# Binding a tyrosine beside an arginine

One tyrosine on a helix stands out on this target: several binder residues in two different loops meet it, and an arginine lies nearby. The target is an anti-sigma factor antagonist from Mycolicibacterium, and the binder is a nanobody, which meets it through its loops CDR1, CDR2 and CDR3. Every structure and every verdict on binding here is computed, not measured.

Target sequence: MVVLTATGVIDSTTAPALYGAAAVAVKKDPEGFVFDFTTVELLTSAGIQVLITTMRMLGPDVGFAVAADGPATSRQLETTGVTEHIGLHPTLERALDAVTGRSAQS

Starting nanobody: QVQLVESGGALVQPGGSLRLSCAASGFTSRLSLVRWYRQAPGKEREWVAGMNLVRDRTSYEDSVKGRFTISRDDARNTVYLQMNSLKPEDTAVYYCNVEGVYLYWGQGTQVTVSS

Predicted complex (target, then binder):
């Protein structure tokens, strides 16, 4: 299980570092992967691209979710339609439950 | 300043072989996904082969499986498509597509299979 926590602004200047951390973590063949964006102040299109690329690096056999609950983060993900492909949860605990299958009975 | 340069396209007889190259330069982040696409005249661009560089996995379209092989040279930051047993229906412009922080396309290399 991997949890990547980010804070502050995820834009074109900070997104490459987040991508690099994600790639390193994916290389370890995690059983599940969560981005914790609950303390992110602003998620821009560059940050959304990192989410999409990370999902593609993991492939369909690895659980993947994002934790976010703010107007500059979760609302952006919903508005772009990315949540049709990436699970969005209001807390880290719920995102972890979804990735490990604990929120799904059996 | 990011560049993708495909090369290796040529005119070849049916049954022949070609090796395409996709050289990536100017990237500040590692690449994670590489794909080859092709587009024949009057047709839509179609996916041919892909390599997940982070998870070390490859995949192929059914019509090329067993004939085409995607590979890489880590030292040169270059990805290859070895094409064997070429057929006239393989005639197309071949495009390299790479993904890291962003997604990039090359300009293409022409492969023509004709007697």
């Amino acid at each position: 299980m991997v949890v990547l926590t980010a804070t502050g602004v995820i834009d074109s200047t900070t997104a490459p570092a987040l991508y690099g951390a994600a790639a390193v973590a994916v290389k370890k063949d995690p059983e599940g992967f969560v981005f914790d964006f609950t303390t992110v102040e602003l998620l821009t299109s560059a940050g959304i691209q990192v989410l999409i690329t990370t999902m593609r690096m993991l492939g369909p056999d690895v659980g993947f979710a994002v934790a976010a609950d703010g107007p500059a983060t979760s609302r952006q993900l919903e508005t772009t339609g990315v949540t049709e492909h990436i699970g969005l949860h209001p807390t880290l605990e719920r995102a972890l439950d979804a990735v490990t299958g604990r929120s799904a009975q059996s | 300043q990011v560049q993708l340069v495909e090369s290796g396209g040529a005119l070849v007889q049916p049954g022949g072989s070609l090796r395409l190259s996709c050289a990536a330069s100017g990237f500040t982040s590692r690449l994670s996904l590489v794909r080859w696409y092709r587009q024949a005249p009057g047709k839509e661009r179609e996916w041919v082969a892909g390599m997940n560089l982070v998870r070390d996995r490859t995949s192929y379209e059914d019509s090329v499986k067993g004939r085409f092989t995607i590979s890489r040279d880590d030292a040169r930051n270059t990805v290859y498509l070895q094409m064997n047993s070429l057929k006239p229906e393989d005639t197309a412009v071949y495009y390299c597509n790479v993904e890291g922080v962003y997604l990039y396309w090359g300009q293409g290399t022409q492969v023509t299979v004709s007697s």

Residues are numbered sequentially along each chain, so nanobody numbers may differ from antibody schemes.

The tyrosine is target Y19 and the arginine is target R56. In the starting model, binder S29, S32 and V101 lie against Y19. Binder E99 forms a salt bridge with R56 and hydrogen-bonds to target T53. In CDR2, binder R55 forms salt bridges with target D29 and D61. This starting design is the first reference; a mutant replaces it only if it is predicted to bind better.

## Three loops around Y19, R56 and D29

When comparing with the reference, does the mutant carrying S32Y, L33I and E99N have improved binding to the target?

No, predicted binding declines sharply, and the reference stays. In the reference, S32 hydrogen-bonds to target Y19 and also touches M57, L33 lies against R56, and E99 holds R56 and T53. The mutant yields no pose reliable enough to show new contacts. One likely factor is that asparagine has no charge with which to pair R56, but the three substitutions are not separated.

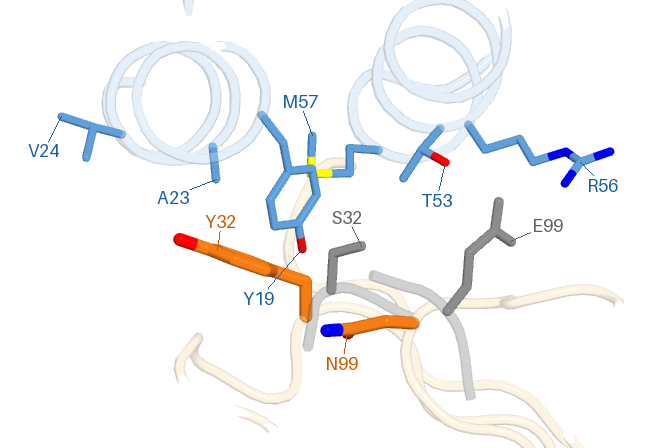
Substitutions S32Y and E99N, laid onto the reference's pose, near target Y19, A23, V24, T53, R56 and M57; the old side chains are gray, the new ones orange and the target's residues blue. Here and below, any dashes link polar atoms that lie close in one sampled model; a bond that most other predictions lack is treated as absent in the text.

Does R55Y undermine what the reference already does well against the target?

Yes, it is predicted to undermine it badly, so R55 stays. This CDR2 arginine pairs with target D29 and D61, lies against V26 and L58, and hydrogen-bonds to the backbone of L58. With tyrosine, the model finds no trustworthy placement. R55Y is the only substitution, so the loss belongs to it, probably because tyrosine lacks the positive charge that answers the two aspartates.

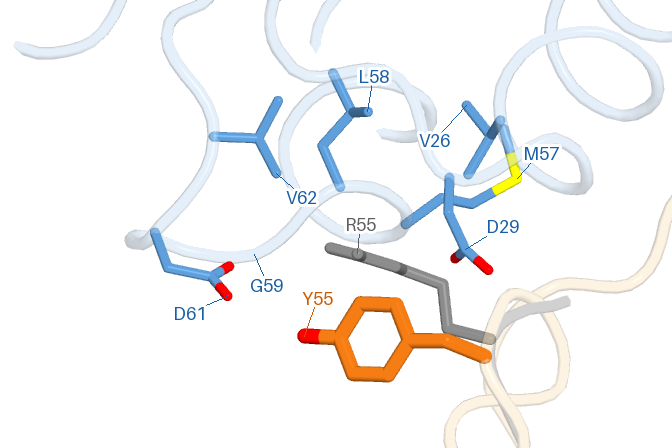
Substitution R55Y, laid onto the reference's pose, near target V26, D29, M57, L58, G59, D61 and V62.

## The tip of CDR3 and its neighbors

What happens to binding if we go with G100T, V101Y and L103N together?

It improves, according to the prediction, and all three substitutions are carried into the new reference. Binder V101 touches target P16 and Y19; Y101 touches those and A15 as well. T100 keeps the backbone hydrogen bond to T53 that G100 makes, and its side chain adds contact with Y19. L103 only brushes R56, and N103 has no lasting contact. Elsewhere, binder L33 now reaches T53 and M57. The larger side chains at 100 and 101 plausibly cover more of the helix, though the mutant does not show which substitution matters most.

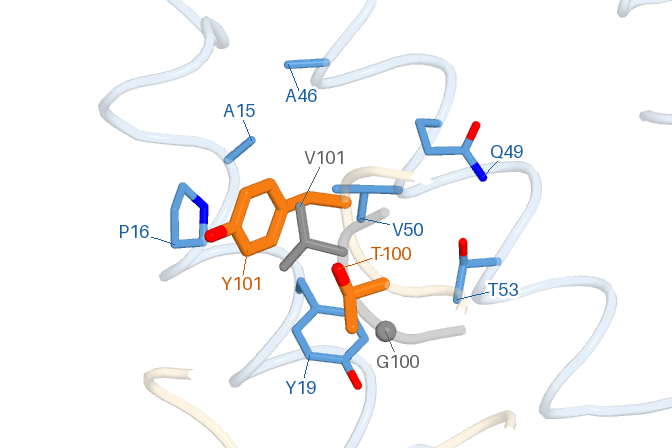
Substitutions G100T and V101Y near target A15, P16, Y19, A46, Q49, V50 and T53.

How would you rate S29D, R30P and E99K as a modification to the binder?

Harmful, most likely: the predicted loss is large, and the reference stands. Before the change, S29 lies against target Y19, R30 lightly meets Y19 and K27, and E99 bonds to Q49, T53 and R56. Afterwards there is no dependable pose to read. Lysine at 99 would set a positive charge facing positive R56, a likely contributor, but the other two substitutions may share the blame.

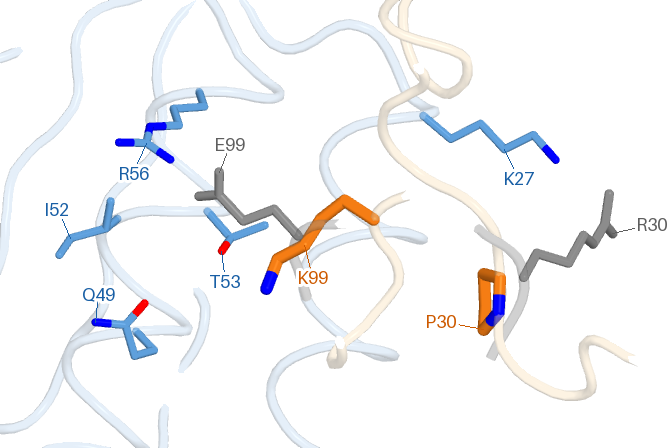
Substitutions R30P and E99K near target K27, Q49, I52, T53 and R56.

Can you tell me whether L33W with E99L improves or worsens binding to the target?

It worsens it, by a wide margin in the prediction, and neither substitution is kept. Binder L33 sits among target T53, R56 and M57, while E99 holds R56 by charge and Q49 and T53 by hydrogen bonds. The mutant's contacts cannot be read with confidence. Leucine at 99 can offer neither charge nor hydrogen bond from its side chain, which probably hurts; whether the bulkier tryptophan also hurts remains open.

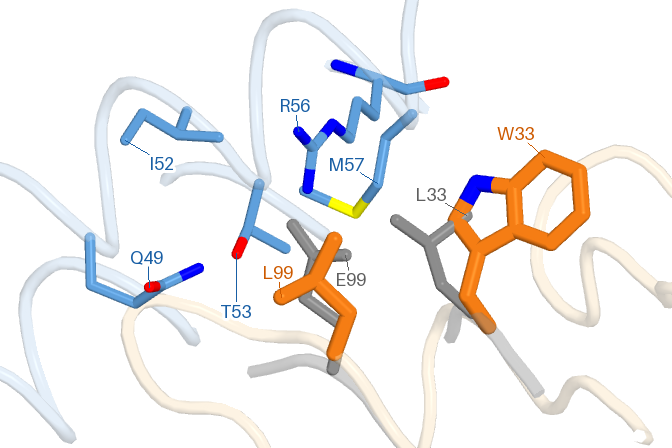
Substitutions L33W and E99L, laid onto the reference's pose, near target Q49, I52, T53, R56 and M57.

Set against the reference, does the mutant with R55F and E99Q bind the target better?

No, the model expects much weaker binding, and the reference is unchanged. R55 pairs with target D29, touches V26 and hydrogen-bonds to the backbone of L58; E99 pairs with R56. No convincing pose emerges for the mutant. Both replacements are uncharged, so the likely cost is the loss of two salt bridges, one in CDR2 and one in CDR3, but their shares cannot be divided.

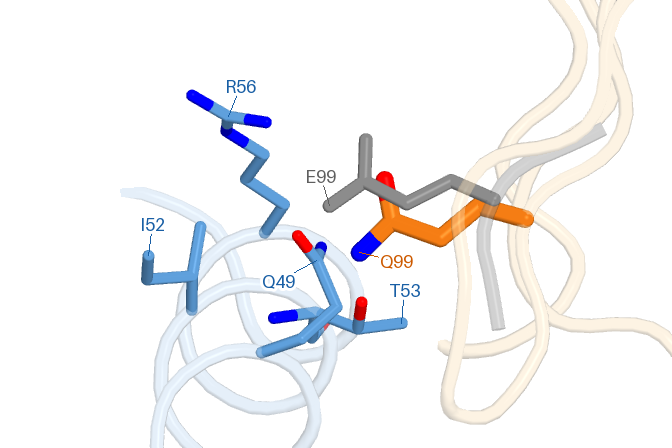
Substitution E99Q, laid onto the reference's pose, near target Q49, I52, T53 and R56.

Do S29E, E99P and T100A undermine what the reference already does well?

Yes, severely, by the model's estimate, and all three are dropped. In the reference, S29 and T100 both lie against target Y19, T100's backbone bonds to T53, and E99 serves Q49, T53 and R56. The mutant's placement is too uncertain to compare. Proline cannot replace the charge of E99, which is a probable part of the loss, with the other two substitutions unresolved.

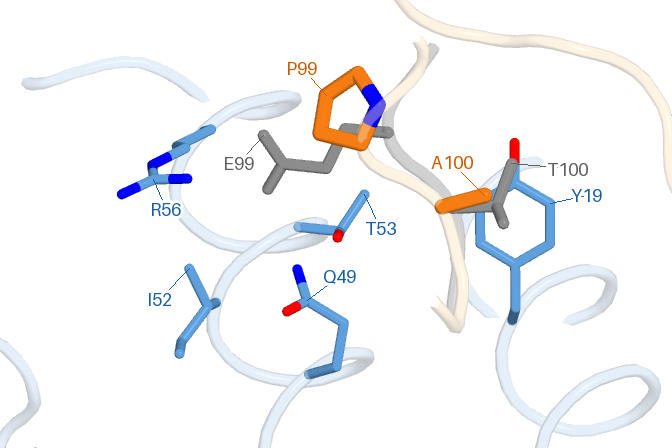
Substitutions E99P and T100A, laid onto the reference's pose, near target Y19, Q49, I52, T53 and R56.

## Y101, T100 and the residues around them

What happens to binding if Y101F is made alone?

Binding gets weaker, the prediction says, though not drastically, and Y101 stays. Phenylalanine touches the same target residues as tyrosine: A15, P16 and Y19. The listed contacts therefore do not explain the result. The two side chains differ only by a hydroxyl group, so that polar group may matter here in a way the contacts do not capture.

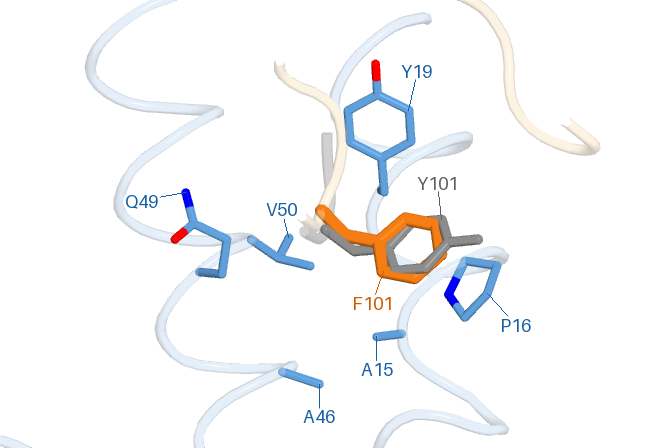
Substitution Y101F near target A15, P16, Y19, A46, Q49 and V50.

Rate S32N with R55D as a modification to the binder's binding.

Harmful, most likely, with a large predicted drop; the reference remains. S32 hydrogen-bonds to target Y19 and touches M57, while R55 makes its salt bridge with D29. The model offers no firm pose for the mutant. Aspartate at 55 would bring a negative charge towards negative D29, so repulsion is a reasonable suspicion, although S32N changes at the same time.

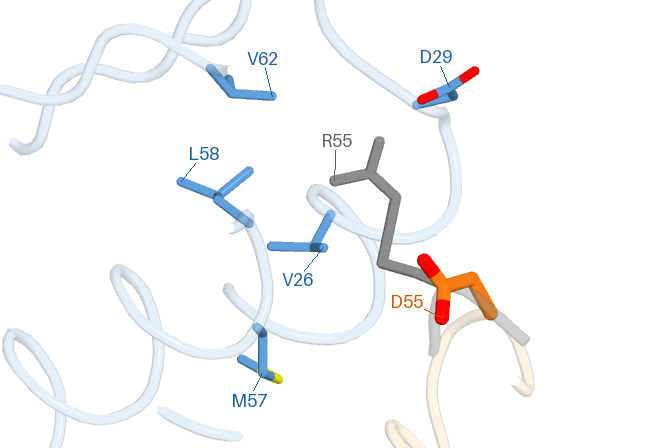
Substitution R55D, laid onto the reference's pose, near target V26, D29, M57, L58 and V62.

Do L33S and Y102G, taken together, improve or worsen binding to the target?

They worsen it greatly in the model, and neither goes forward. L33 lies against target T53, R56 and M57, whereas Y102 has only a slight contact with Q49. The mutant's own contacts are not dependable. Serine is smaller and more polar than leucine, so it probably fills this spot less well, but the pair does not show how much Y102G adds.

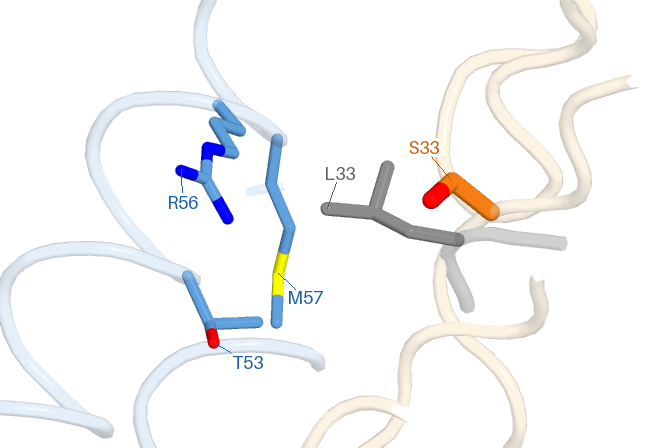
Substitution L33S near target T53, R56 and M57.

Would T28P, E99R and T100Y give the binder a better hold than the reference has?

No, predicted binding falls steeply, and the reference holds its place. T28 makes only a faint contact with target P16. E99 is the anchor to R56, Q49 and T53, and T100 meets Y19 and T53. Once again no pose can be trusted. Arginine at 99 would face target R56 with the same charge, a likely problem, though three substitutions move at once.

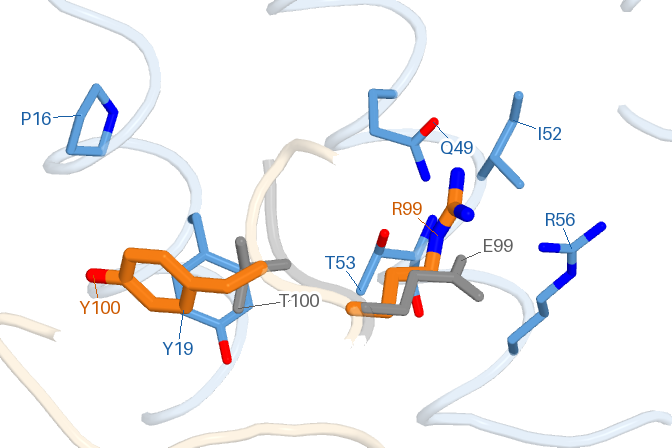
Substitutions E99R and T100Y, laid onto the reference's pose, near target P16, Y19, Q49, I52, T53 and R56.

Does T100E, on its own, undermine the reference?

No, it keeps pace: predicted binding is about the same, and T100 is retained. Glutamate, like threonine, lies against target Y19, and the backbone at 100 still hydrogen-bonds to T53. That bond comes from the binder's backbone, which probably helps the position accept a different side chain.

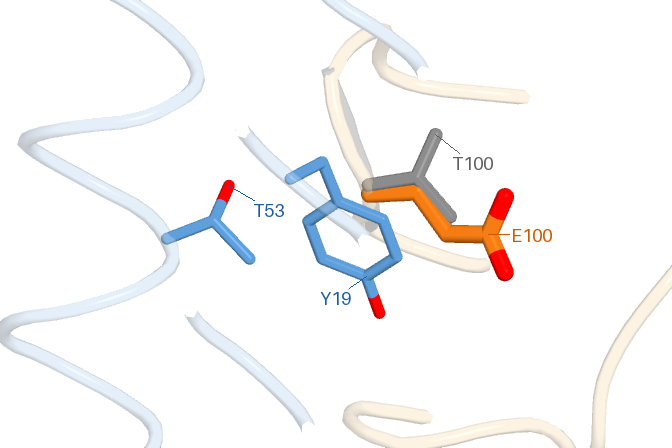
Substitution T100E near target Y19 and T53.

## CDR1 beside Y19 and K27

What happens to binding if L31P is the only substitution?

It improves, by prediction, and P31 joins the reference. L31 has no lasting contact with the target, and P31 itself only skims Y19. The clearer change is next door: binder S32 gains a backbone hydrogen bond to Y19 and lies against it. In exchange, L33 gives up T53 and M57 but keeps R56. The benefit seems to come mostly through S32's closer hold on Y19, not through proline's own contact.

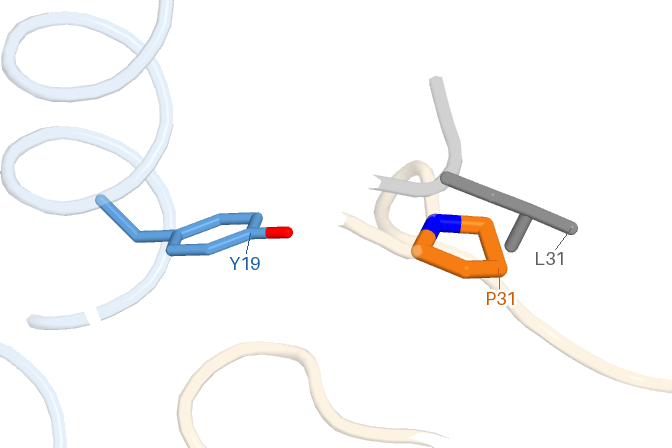
Substitution L31P near target Y19.

How does the combination of S29T, L33M and R35E rate?

Harmful, most likely, to a moderate degree, so the reference stays. T29 still lies against target Y19, as S29 does. M33 has a weaker contact with R56 than L33. R35, a positive charge near positive R56, becomes E35, which forms a salt bridge with it. That gain would be expected to help, yet the mutant is predicted to bind less well. The reduced contact at 33 may contribute, but the contacts do not settle the matter.

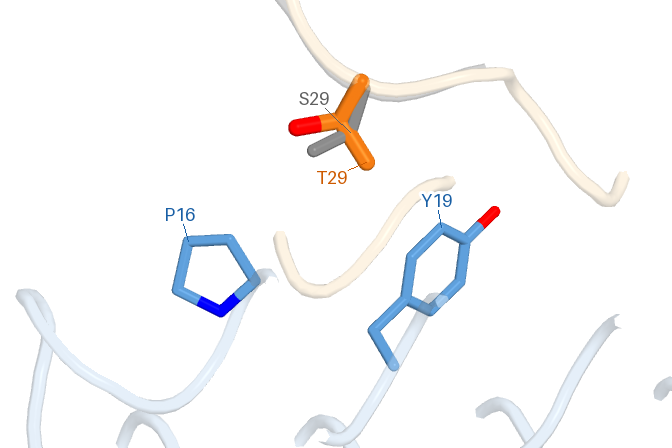
Substitution S29T near target P16 and Y19.

Can you tell me whether S29I, T100N and Y101V improve or worsen binding?

They worsen it in the prediction, and none is adopted. I29 loses S29's contact with target Y19. N100 keeps both the contact with Y19 and the backbone bond to T53. V101 still meets Y19 but lets go of A15 and P16. In CDR1, P31 gains a backbone bond to Y19 while R30 and S32 lose theirs, and R30 ends up near K27, also positive. Valine's smaller size probably costs coverage, but the trio changes together.

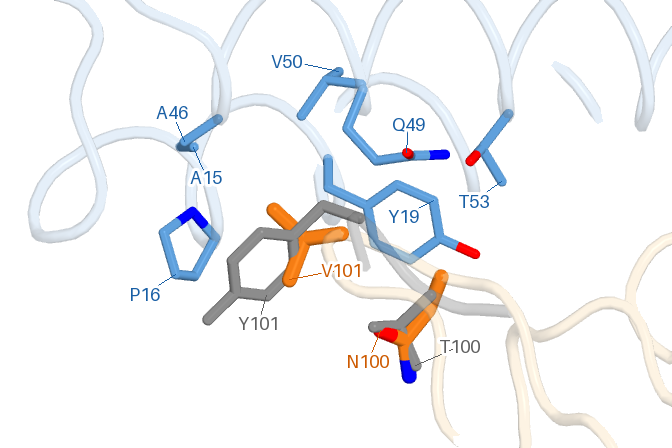
Substitutions T100N and Y101V near target A15, P16, Y19, A46, Q49, V50 and T53.

Is binding improved, relative to the reference, by L33T with T100N?

No, it is predicted to decline strongly, and L33 and T100 both stay. T33 has no lasting contact with the target, where L33 lies against R56. N100 keeps T100's contacts with Y19 and T53. Two hydrogen bonds vanish elsewhere: S32 to Y19, and E99 to Q49. Threonine's smaller, more polar side chain is a plausible source of trouble, though the pair is not separated.

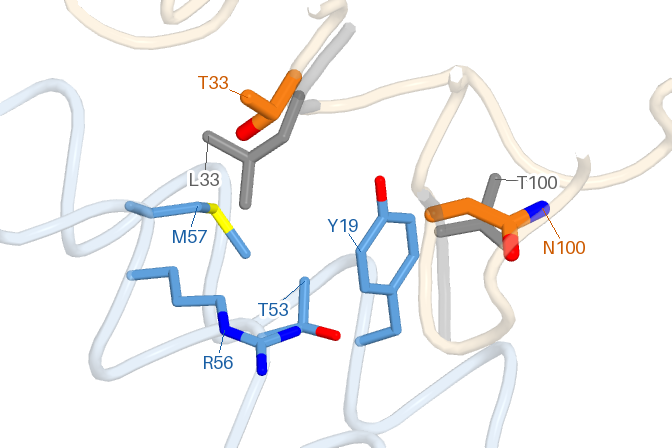
Substitutions L33T and T100N near target Y19, T53, R56 and M57.

Do S29I and R30Y, made together, undermine the reference?

No, they build on it: predicted binding improves, and both are carried forward. I29 loses contact with target Y19, R30's backbone bond to Y19 goes, and S32 lets go of Y19 entirely. P31 takes over, with a backbone hydrogen bond to Y19 and contacts with Y19 and A23. Y30 lightly meets K27. An uncharged side chain may suit this spot better than arginine, since K27 is positive, but the pair does not show which substitution brings the gain.

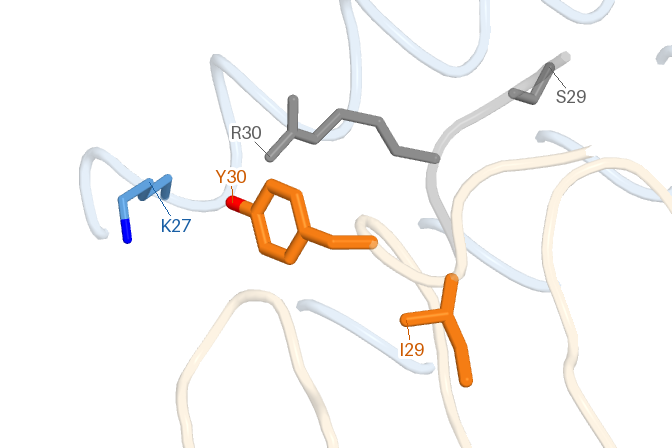
Substitutions S29I and R30Y near target K27, with the old binder laid onto the new pose.

## The assembled interface

The best design overall is this last mutant, with I29, Y30, P31, T100, Y101 and N103. It is predicted to bind far better than the starting nanobody, and its modelled interface is confident.

Best design: QVQLVESGGALVQPGGSLRLSCAASGFTIYPSLVRWYRQAPGKEREWVAGMNLVRDRTSYEDSVKGRFTISRDDARNTVYLQMNSLKPEDTAVYYCNVETYYNYWGQGTQVTVSS

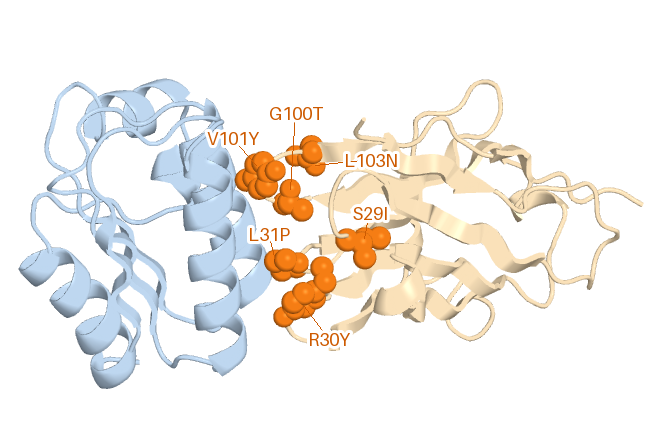
The whole complex of the best design, with the target pale blue, the binder pale orange and the side chains that differ from the start shown as orange spheres.

## What this target wants from a binder

The predictions favor charge in two places. Position 55 wants arginine to pair with target D29: tyrosine alone is heavily penalized, and phenylalanine and aspartate appear only in failing combinations. Position 99 most likely wants glutamate, facing R56, Q49 and T53. All six replacements there fare far worse, but always with companions, so the case is strong without being isolated.

Around target Y19, tyrosine at 101 is the favored side chain. Phenylalanine alone is predicted to be weaker, and valine appears in a weaker combination. Position 100 is more forgiving, since glutamate alone matches threonine and the backbone makes the bond to T53. Proline at 31 helps by itself. Isoleucine at 29 and tyrosine at 30 help as a pair, though isoleucine also occurs in a weaker mutant.

Leucine at 33 is the safest choice beside R56 and M57, because all five replacements sit in losing combinations. N52 and V54, which meet M57, V26 and K27, are never varied, so their importance is untested. R35 remains a puzzle: its charge matches that of R56, yet the one mutant that reverses it does worse.

The predictions advise against losing the charges at 55 and 99, placing positive charge at 99 towards R56, or trimming the side chains at 33 and 101.